User: The target is the archaeal small ribosomal subunit protein eS17.

Target sequence: MGNIRPTFIKRSAIEILKRYPDQFTDDFDENKVMLDRIAEIQSKSLRNKVAGYITRYRHILARKI

Starting antibody Fv, numbered sequentially along each chain: VH: QVQLVQSGAEVKKPGSSVKVSCKASGGSIILQPISWVRQAPGQGLEWMGWILGLAGETNYAQKFQGRVIITADESSNTAYMELNSLKSEDTAVYYCAKLAHFFPGLSFPHPEEPDDIWGQGTMVTVSS VL: DIVLTQTPLSLPVSLGDQASISCRSSQSLVSSNGFTVLHWYLQKPGQSPKLLIYKVSNRQSGVPDRFSGSGSGTDFTLKISRVEAEDLGVYFCSQEFFDSRYTFGAGTKLELK

Co-folded model of the target and the binder:
């Protein structure tokens, strides 16, 4: 029940960043809005978790560049 | 499209360790979830684990927990699989692969084929 | 870990035969979101495995329509309507979804009589 592991959410966030490298920022609230525009997501909770990881990974990628 | 090229065949003694490399081209290794899958001669496929380099995270099959270490090095664009305490039953071809993954609860407007990218395989022979 | 049991382990055929391969899971592969992440691979002699069917019934690009997958819950089937020489090799089912761990069936060798 509720079988989506954090690992799947992390993989989803990284794939989204790979597909849309220029669409996301270091701002969680902006990333929530952008994610709603580019993907159909079954729940707000899932969207928020994915957006959170997108924001975290965006910071990590920006540091390396 | 990402391509995966593995290190060459190895012959090892029981009790030793092996470290197989998997170099990516056409994309950054840390953006590629990389699995390791082995196949003993005449046998089926065994998934060993994967690494998600950007997240700094690994996941290992229960059978290999404690014996396998999977790493990724961004600067060389290479993933590694190290298997410790080798036995003759570890004789196998070891593959790195980007396996199919599906996003439950998410739909994208763009169709994209599932991942199916395999290295060429690395034969590891463990002989007494 | 989820165990996938394939039957038969060896399937001798003549070219043009229909072939049917079964994969049974030790637990249901249906997620709470209704997704089923059961896949089929073909490994030809001397080659790396190649994805054939994903999510039970979807053919990978370049896979002929003589291949079809079906099933739900714990029972899944791969069918080949007319076997051709290029279809010979070992077929594996696999799953990934529930615990972020992949498992494979033991394989079914499709070979000439």
């Amino acid at each position: 029940m509720g079988n989506i592991r954090p690992t799947f959410i992390k993989r989803s966030a990284i794939e989204i960043l790979k597909r849309y490298p220029d669409q996301f920022t270091d701002d969680f609230d902006e990333n929530k809005v952008m994610l709603d525009r580019i993907a159909e997501i079954q729940s707000k909770s899932l969207r928020n978790k994915v957006a959170g990881y997108i924001t975290r990974y965006r910071h990590i990628l920006a540091r390396k560049i | 499209q990402v391509q995966l090229v593995q290190s060459g065949a190895e012959v090892k003694k029981p009790g030793s360790s092996v470290k197989v490399s998997c170099k990516a081209s056409g994309g950054s290794i840390i953006l590629q979830p990389i699995s390791w899958v082995r196949q003993a001669p005449g046998q089926g496929l065994e998934w060993m684990g994967w690494i998600l380099g950007l997240a700094g995270e690994t996941n290992y099959a229960q059978k290999f927990q404690g014996r396998v270490i999977i790493t990724a090095d961004e600067s060389s664009n290479t993933a590694y699989m190290e298997l410790n305490s080798l036995k003759s039953e570890d004789t196998a071809v070891y593959y790195c692969a980007k396996l199919a993954h599906f996003f439950p609860g998410l739909s994208f407007p763009h169709p994209e084929e599932p991942d199916d990218i395999w290295g060429q395989g690395t034969m590891v022979t463990v002989s007494s | 870990d989820i165990v996938l049991t394939q039957t038969p382990l060896s399937l001798p055929v003549s070219l043009g035969d229909q072939a049917s391969i079964s994969c049974r899971s030790s637990q249901s592969l249906v997620s709470s979101n209704g997704f089923t992440v059961l896949h089929w691979y073909l490994q030809k002699p001397g080659q790396s495995p190649k994805l054939l069917i994903y999510k039970v019934s979807n053919r990978q690009s370049g896979v002929p329509d003589r291949f079809s997958g079906s099933g739900s819950g714990t029972d899944f089937t791969l069918k080949i309507s007319r076997v051709e020489a290029e279809d010979l090799g070992v077929y594996f089912c696999s799953q990934e979804f529930f615990d972020s761990r992949y498992t494979f069936g033991a394989g079914t060798k499709l070979e000439l009589k």

Reply: All structures and binding outcomes here are computed predictions, with no experiments behind them.

User: Does the variant with heavy L106->I and F108->Y outperform the starting design at binding?

Reply: No, they are predicted to perform alike, so the start remains the running best. In CDR-H3, heavy I106 keeps leucine's contact with target I41 but drops A39. Heavy Y108 lies against target I16, R19 and A39 as phenylalanine does, but loses Y20.

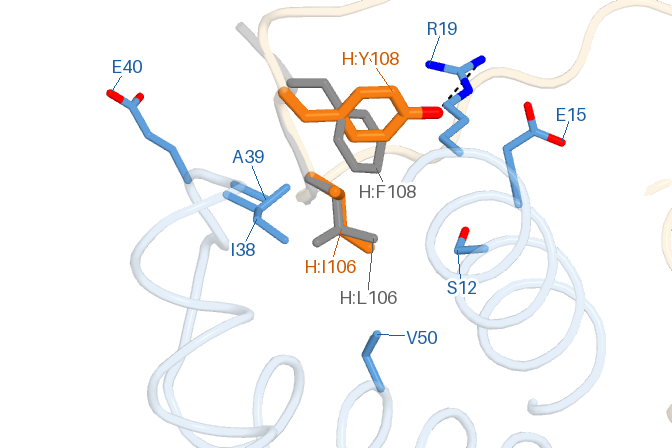
Heavy L106->I and F108->Y, with old side chains gray, new ones orange, and target residues including R19, A39 and E40 blue. Only one of the repeated predictions is pictured each time, with dashes for its possible hydrogen bonds; only those that persist from model to model count as bonds in the text.

User: Is heavy L106->I alone deleterious to binding?

Reply: No, it is predicted to be advantageous and becomes the running best. Isoleucine again keeps target I41 and drops A39, while heavy F103 gains target R11 and heavy P109 gains target I38. Its branched shape may seat the loop better. This suggests that heavy F108->Y cancels the benefit in the previous round.

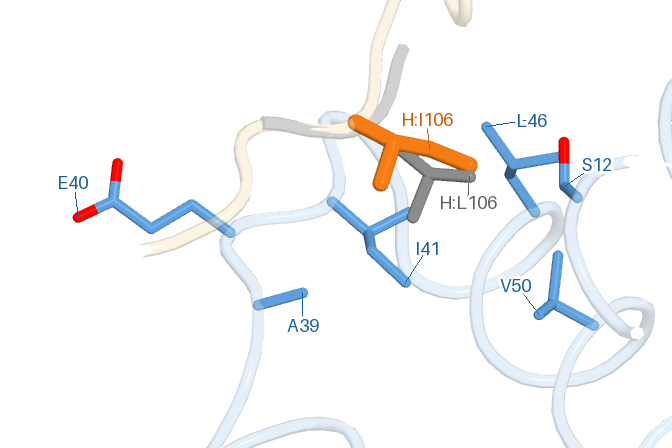
Heavy L106->I beside target A39, I41 and L46.

User: Say what heavy I106->P with F108->L does to the interaction.

Reply: It greatly loosens the predicted interaction. Heavy P106 keeps target I41 and adds S12, and heavy L108 adds target Y20 and A39 to I16 and R19. However, contacts from the other heavy loops to target T7, K10 and R11 are lost. Proline may distort CDR-H3, though either substitution could be responsible.

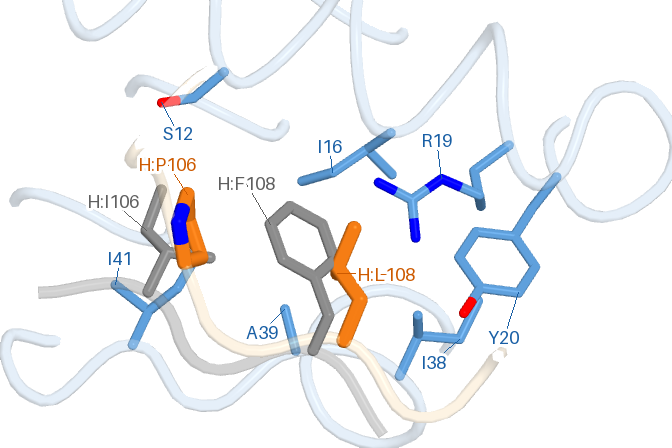
Heavy I106->P and F108->L near target S12, I16, R19 and I41.

User: What does heavy P33->N with light S100->G do to binding?

Reply: Nothing notable; predicted binding holds steady, and neither is kept. In CDR-H1, heavy N33 rests against target R11 as proline does and adds a hydrogen bond, without evident benefit. Light position 100, in CDR-L3, only grazes that arginine as either serine or glycine.

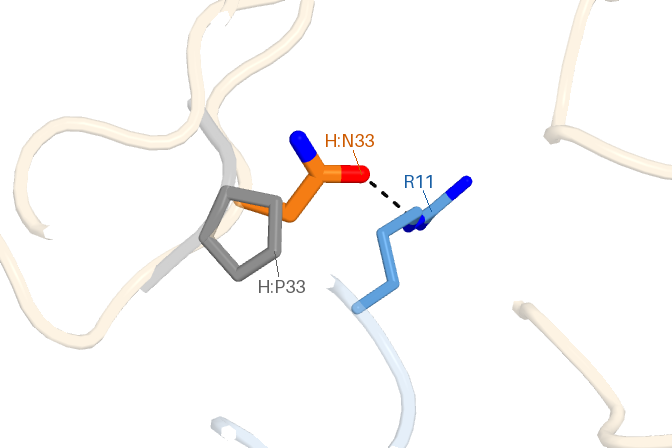
Heavy P33->N beside target R11.

User: What happens to affinity when heavy H101->Q and light Q60->F are introduced?

Reply: Predicted affinity rises, and both join the running best. In CDR-H3, histidine leans on target R11, whereas glutamine's flexible amide hydrogen-bonds to it, and the heavy F102 backbone now does too. Light position 60, in CDR-L2, has no stable target contact before or after. The heavy substitution is thus the likelier cause, though it is not isolated.

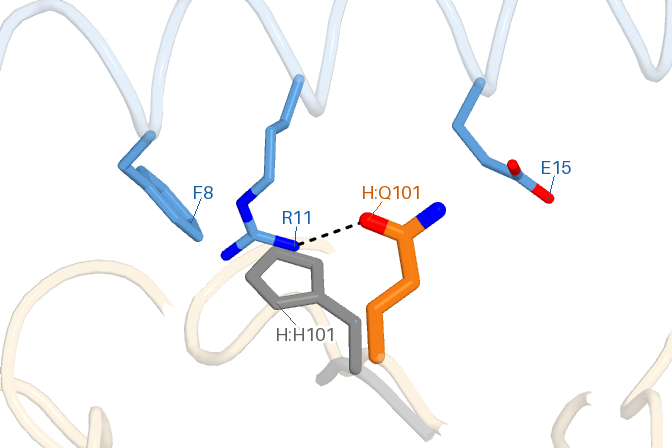
Heavy H101->Q near target F8, R11 and E15.

User: Does the variant with heavy S107->K and F108->E outperform the running best?

Reply: No, it is predicted to underperform by a wide margin. Heavy K107 preserves serine's backbone hydrogen bond with target E40 and adds packing there. Heavy E108, however, loses the ring's hold on target I16 and R19 and finds no lasting partner. Putting a charge at this largely hydrophobic patch is the probable cost.

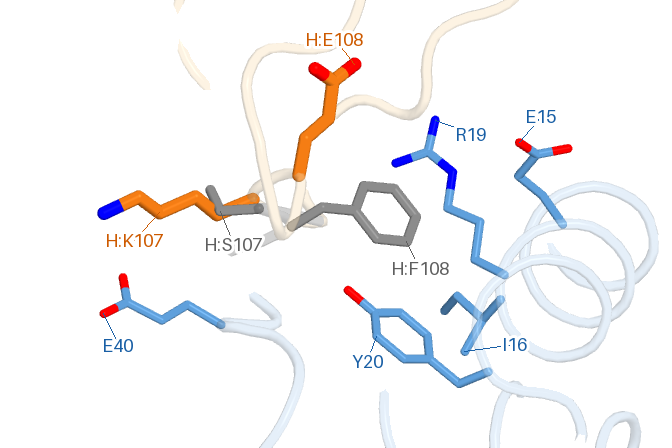
Heavy S107->K and F108->E near target I16, R19 and E40.

User: Is heavy F103->E deleterious to binding?

Reply: Yes, it is predicted to be deleterious. This CDR-H3 phenylalanine spans F8, R11, S12 and E15 on a target helix. Glutamate forms a salt bridge with target R11 and a hydrogen bond to S12, but gives up F8 and E15, and heavy Q101 loses its bond to target R11. The new polar contacts apparently cannot replace the ring's broad coverage.

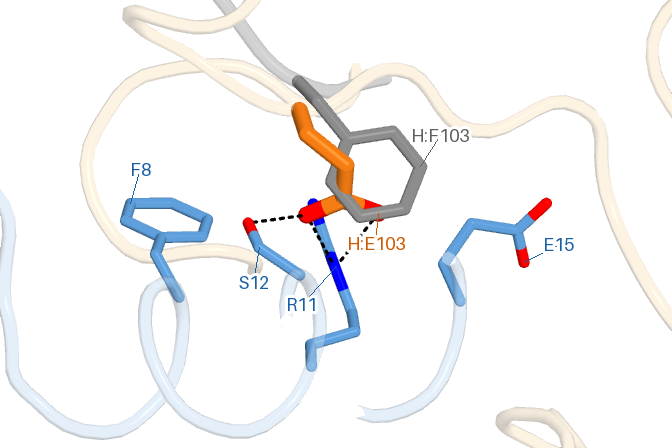
Heavy F103->E beside target F8, R11, S12 and E15.

User: Say what heavy E57->D with F108->R does to the interaction.

Reply: It loosens the modelled interaction. In CDR-H2, the shorter heavy D57 retains the salt bridge with target K10 but no longer reaches T7. Heavy R108 leaves target I16 and R19 for I38, A39 and E40. Despite new hydrogen bonds there, either vacated site could explain the decline.

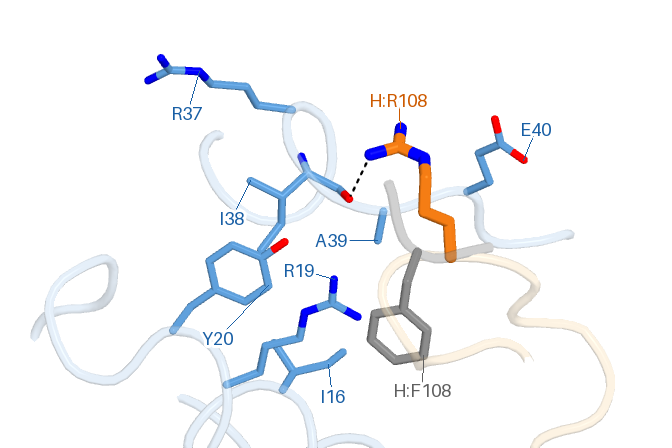
Heavy F108->R near target I16, R19, I38 and E40.

User: What does heavy F102->G with I106->L do to binding?

Reply: It weakens predicted binding. Heavy G102 keeps the backbone hydrogen bond to target R11, and heavy L106 trades target F8 for S12 while retaining I41. Nearby, heavy F103 loses target F8 and R11. Glycine may make the loop too flexible, and the return to leucine undoes an earlier gain, so both may contribute.

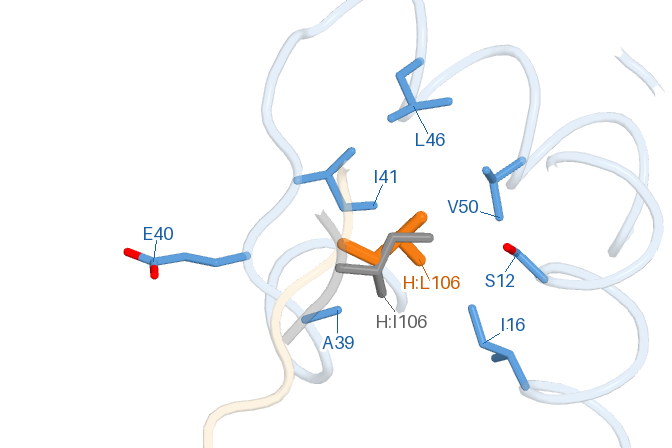
Heavy I106->L beside target S12, A39 and I41.

User: What happens to affinity when heavy L52->F and I106->N are introduced?

Reply: Predicted affinity falls sharply, and the complex cannot be placed reliably enough to read new contacts. In the running best, heavy L52 in CDR-H2 fits against target K10, R11 and I14, and heavy I106 against target F8 and I41. A ring might crowd the first site, and a polar amide might suit the second poorly.

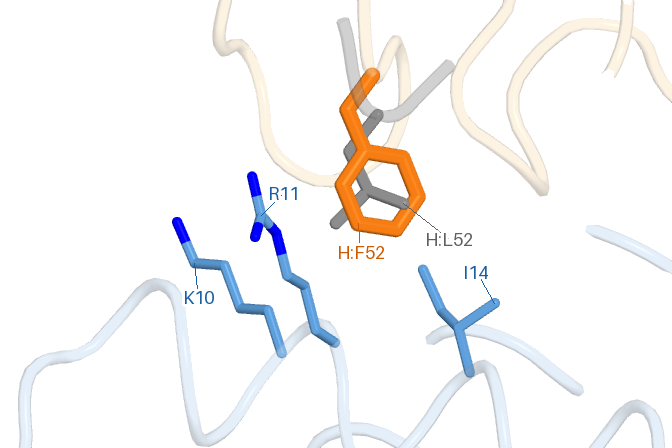
Heavy L52->F with target K10, R11 and I14.

User: Does the variant with heavy S107->R and P109->I outperform the running best?

Reply: Yes, it is predicted to outperform, and both substitutions are carried forward. Heavy R107 keeps the backbone hydrogen bond with target E40 and adds a salt bridge to it. Heavy I109 gives up proline's contact with target Y20 but stays against I38 and forms a backbone hydrogen bond there. Unlike proline, isoleucine has a backbone NH, which plausibly extends the pairing of CDR-H3 along the target strand. The credit cannot be divided between them.

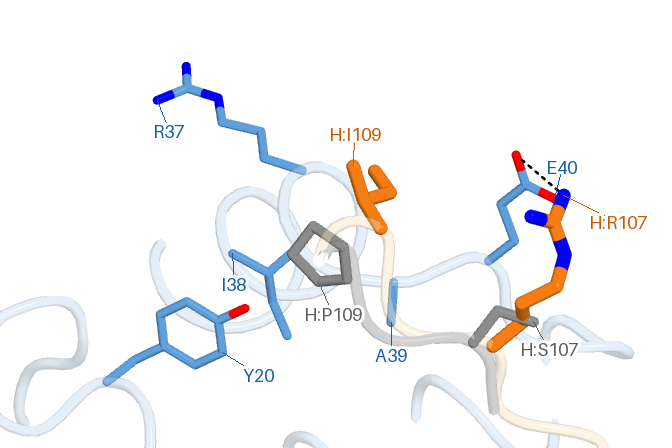
Heavy S107->R and P109->I alongside target I38, A39 and E40.

User: Is heavy P104->Y deleterious to binding?

Reply: Yes, the prediction is that it is. Proline touches target F8, and tyrosine reaches I4 as well. But heavy F103 loses target F8, and heavy Q101 loses its bond to target R11. Proline's rigidity may keep these CDR-H3 neighbours in position.

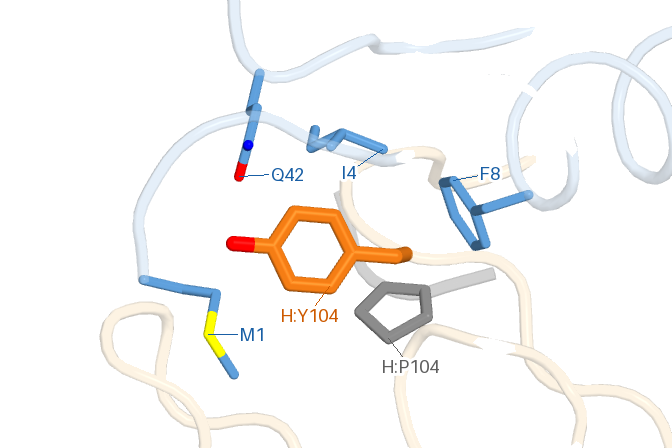
Heavy P104->Y near target I4 and F8.

User: Say what heavy I109->P with light S100->G does to the interaction.

Reply: It loosens the predicted interaction. Proline still touches target I38 but forfeits the backbone hydrogen bond. Light S100 by now rests against target R11 and hydrogen-bonds to it, whereas glycine merely brushes target F8. The serine may therefore matter more than in the earlier round with light S100->G, and either loss could count.

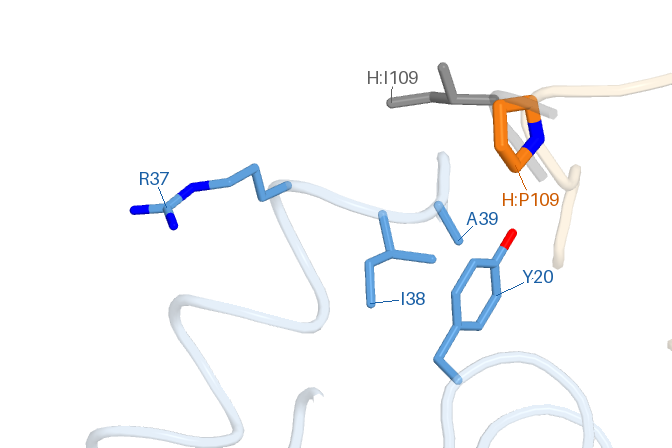
Heavy I109->P beside target Y20 and I38.

User: What does heavy F103->W with light S100->W do to binding?

Reply: It greatly weakens predicted binding. Heavy W103 covers the same target residues as phenylalanine, while light W100 touches target R11 without serine's hydrogen bond. Heavy W50 and E57 also lose interactions with target T7. Two bulky rings around the same arginine may displace their neighbours.

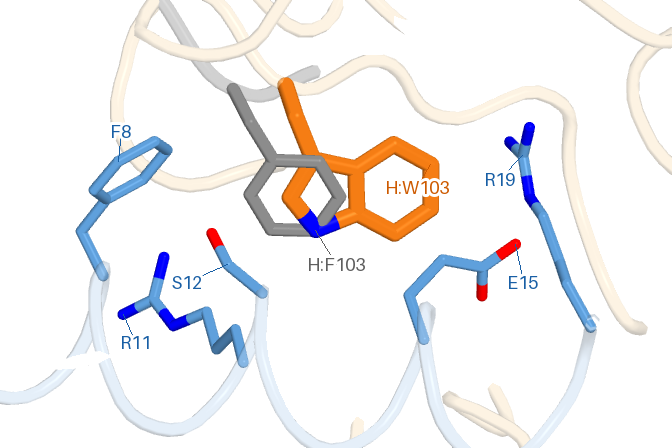
Heavy F103->W beside target F8, R11, S12 and E15.

User: What happens to affinity when heavy L54->I and P104->I are introduced?

Reply: Predicted affinity falls. In CDR-H2, heavy I54 adds target I60 to leucine's I14, Y57 and L61, and heavy I104 adds target I4 to F8. Yet, as with tyrosine at that position, heavy Q101 loses its bond to target R11 and heavy F103 loses target F8. The repetition points toward the missing proline, without clearing heavy L54->I.

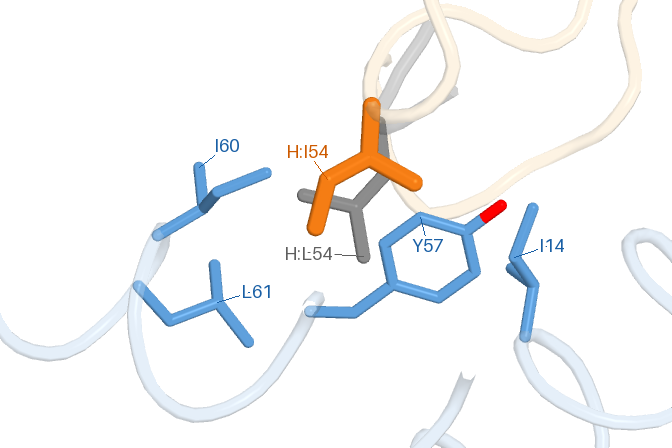
Heavy L54->I near target I14, Y57, I60 and L61.

User: Which design is best overall?

Reply: The one carrying heavy H101->Q, L106->I, S107->R and P109->I with light Q60->F. It is predicted to bind far better than the start, with a confidently modelled interface.

Final sequence: VH: QVQLVQSGAEVKKPGSSVKVSCKASGGSIILQPISWVRQAPGQGLEWMGWILGLAGETNYAQKFQGRVIITADESSNTAYMELNSLKSEDTAVYYCAKLAQFFPGIRFIHPEEPDDIWGQGTMVTVSS VL: DIVLTQTPLSLPVSLGDQASISCRSSQSLVSSNGFTVLHWYLQKPGQSPKLLIYKVSNRFSGVPDRFSGSGSGTDFTLKISRVEAEDLGVYFCSQEFFDSRYTFGAGTKLELK

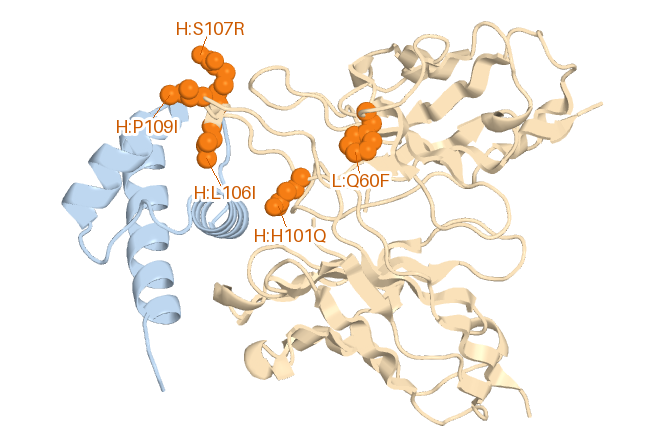
The whole final complex, with the target pale blue, the binder pale orange, and side chains that differ from the start as orange spheres.

User: What does this target want from a binder?

Reply: The predictions favor a CDR-H3 that pairs backbone to backbone with target Q42, E40 and I38 through heavy G105, R107 and I109. That goes with a positive side chain at heavy 107 and a hydrophobic residue with a free backbone NH at heavy 109. They also favor phenylalanine at heavy 103 and 108 against the target helix, isoleucine at heavy 106 against target F8 and I41, and proline at heavy 104.

Around target R11, the preferred design uses modestly sized hydrogen-bonding residues, heavy Q101 and light S100. In CDR-H2, heavy L52 and L54 cover target I14, while heavy E57 reaches both target T7 and K10.

The predictions argue against charges in place of either interface phenylalanine and, less certainly because the substitutions come in pairs, against proline at heavy 106 or 109, a polar residue at heavy 106, and extra bulk around target R11.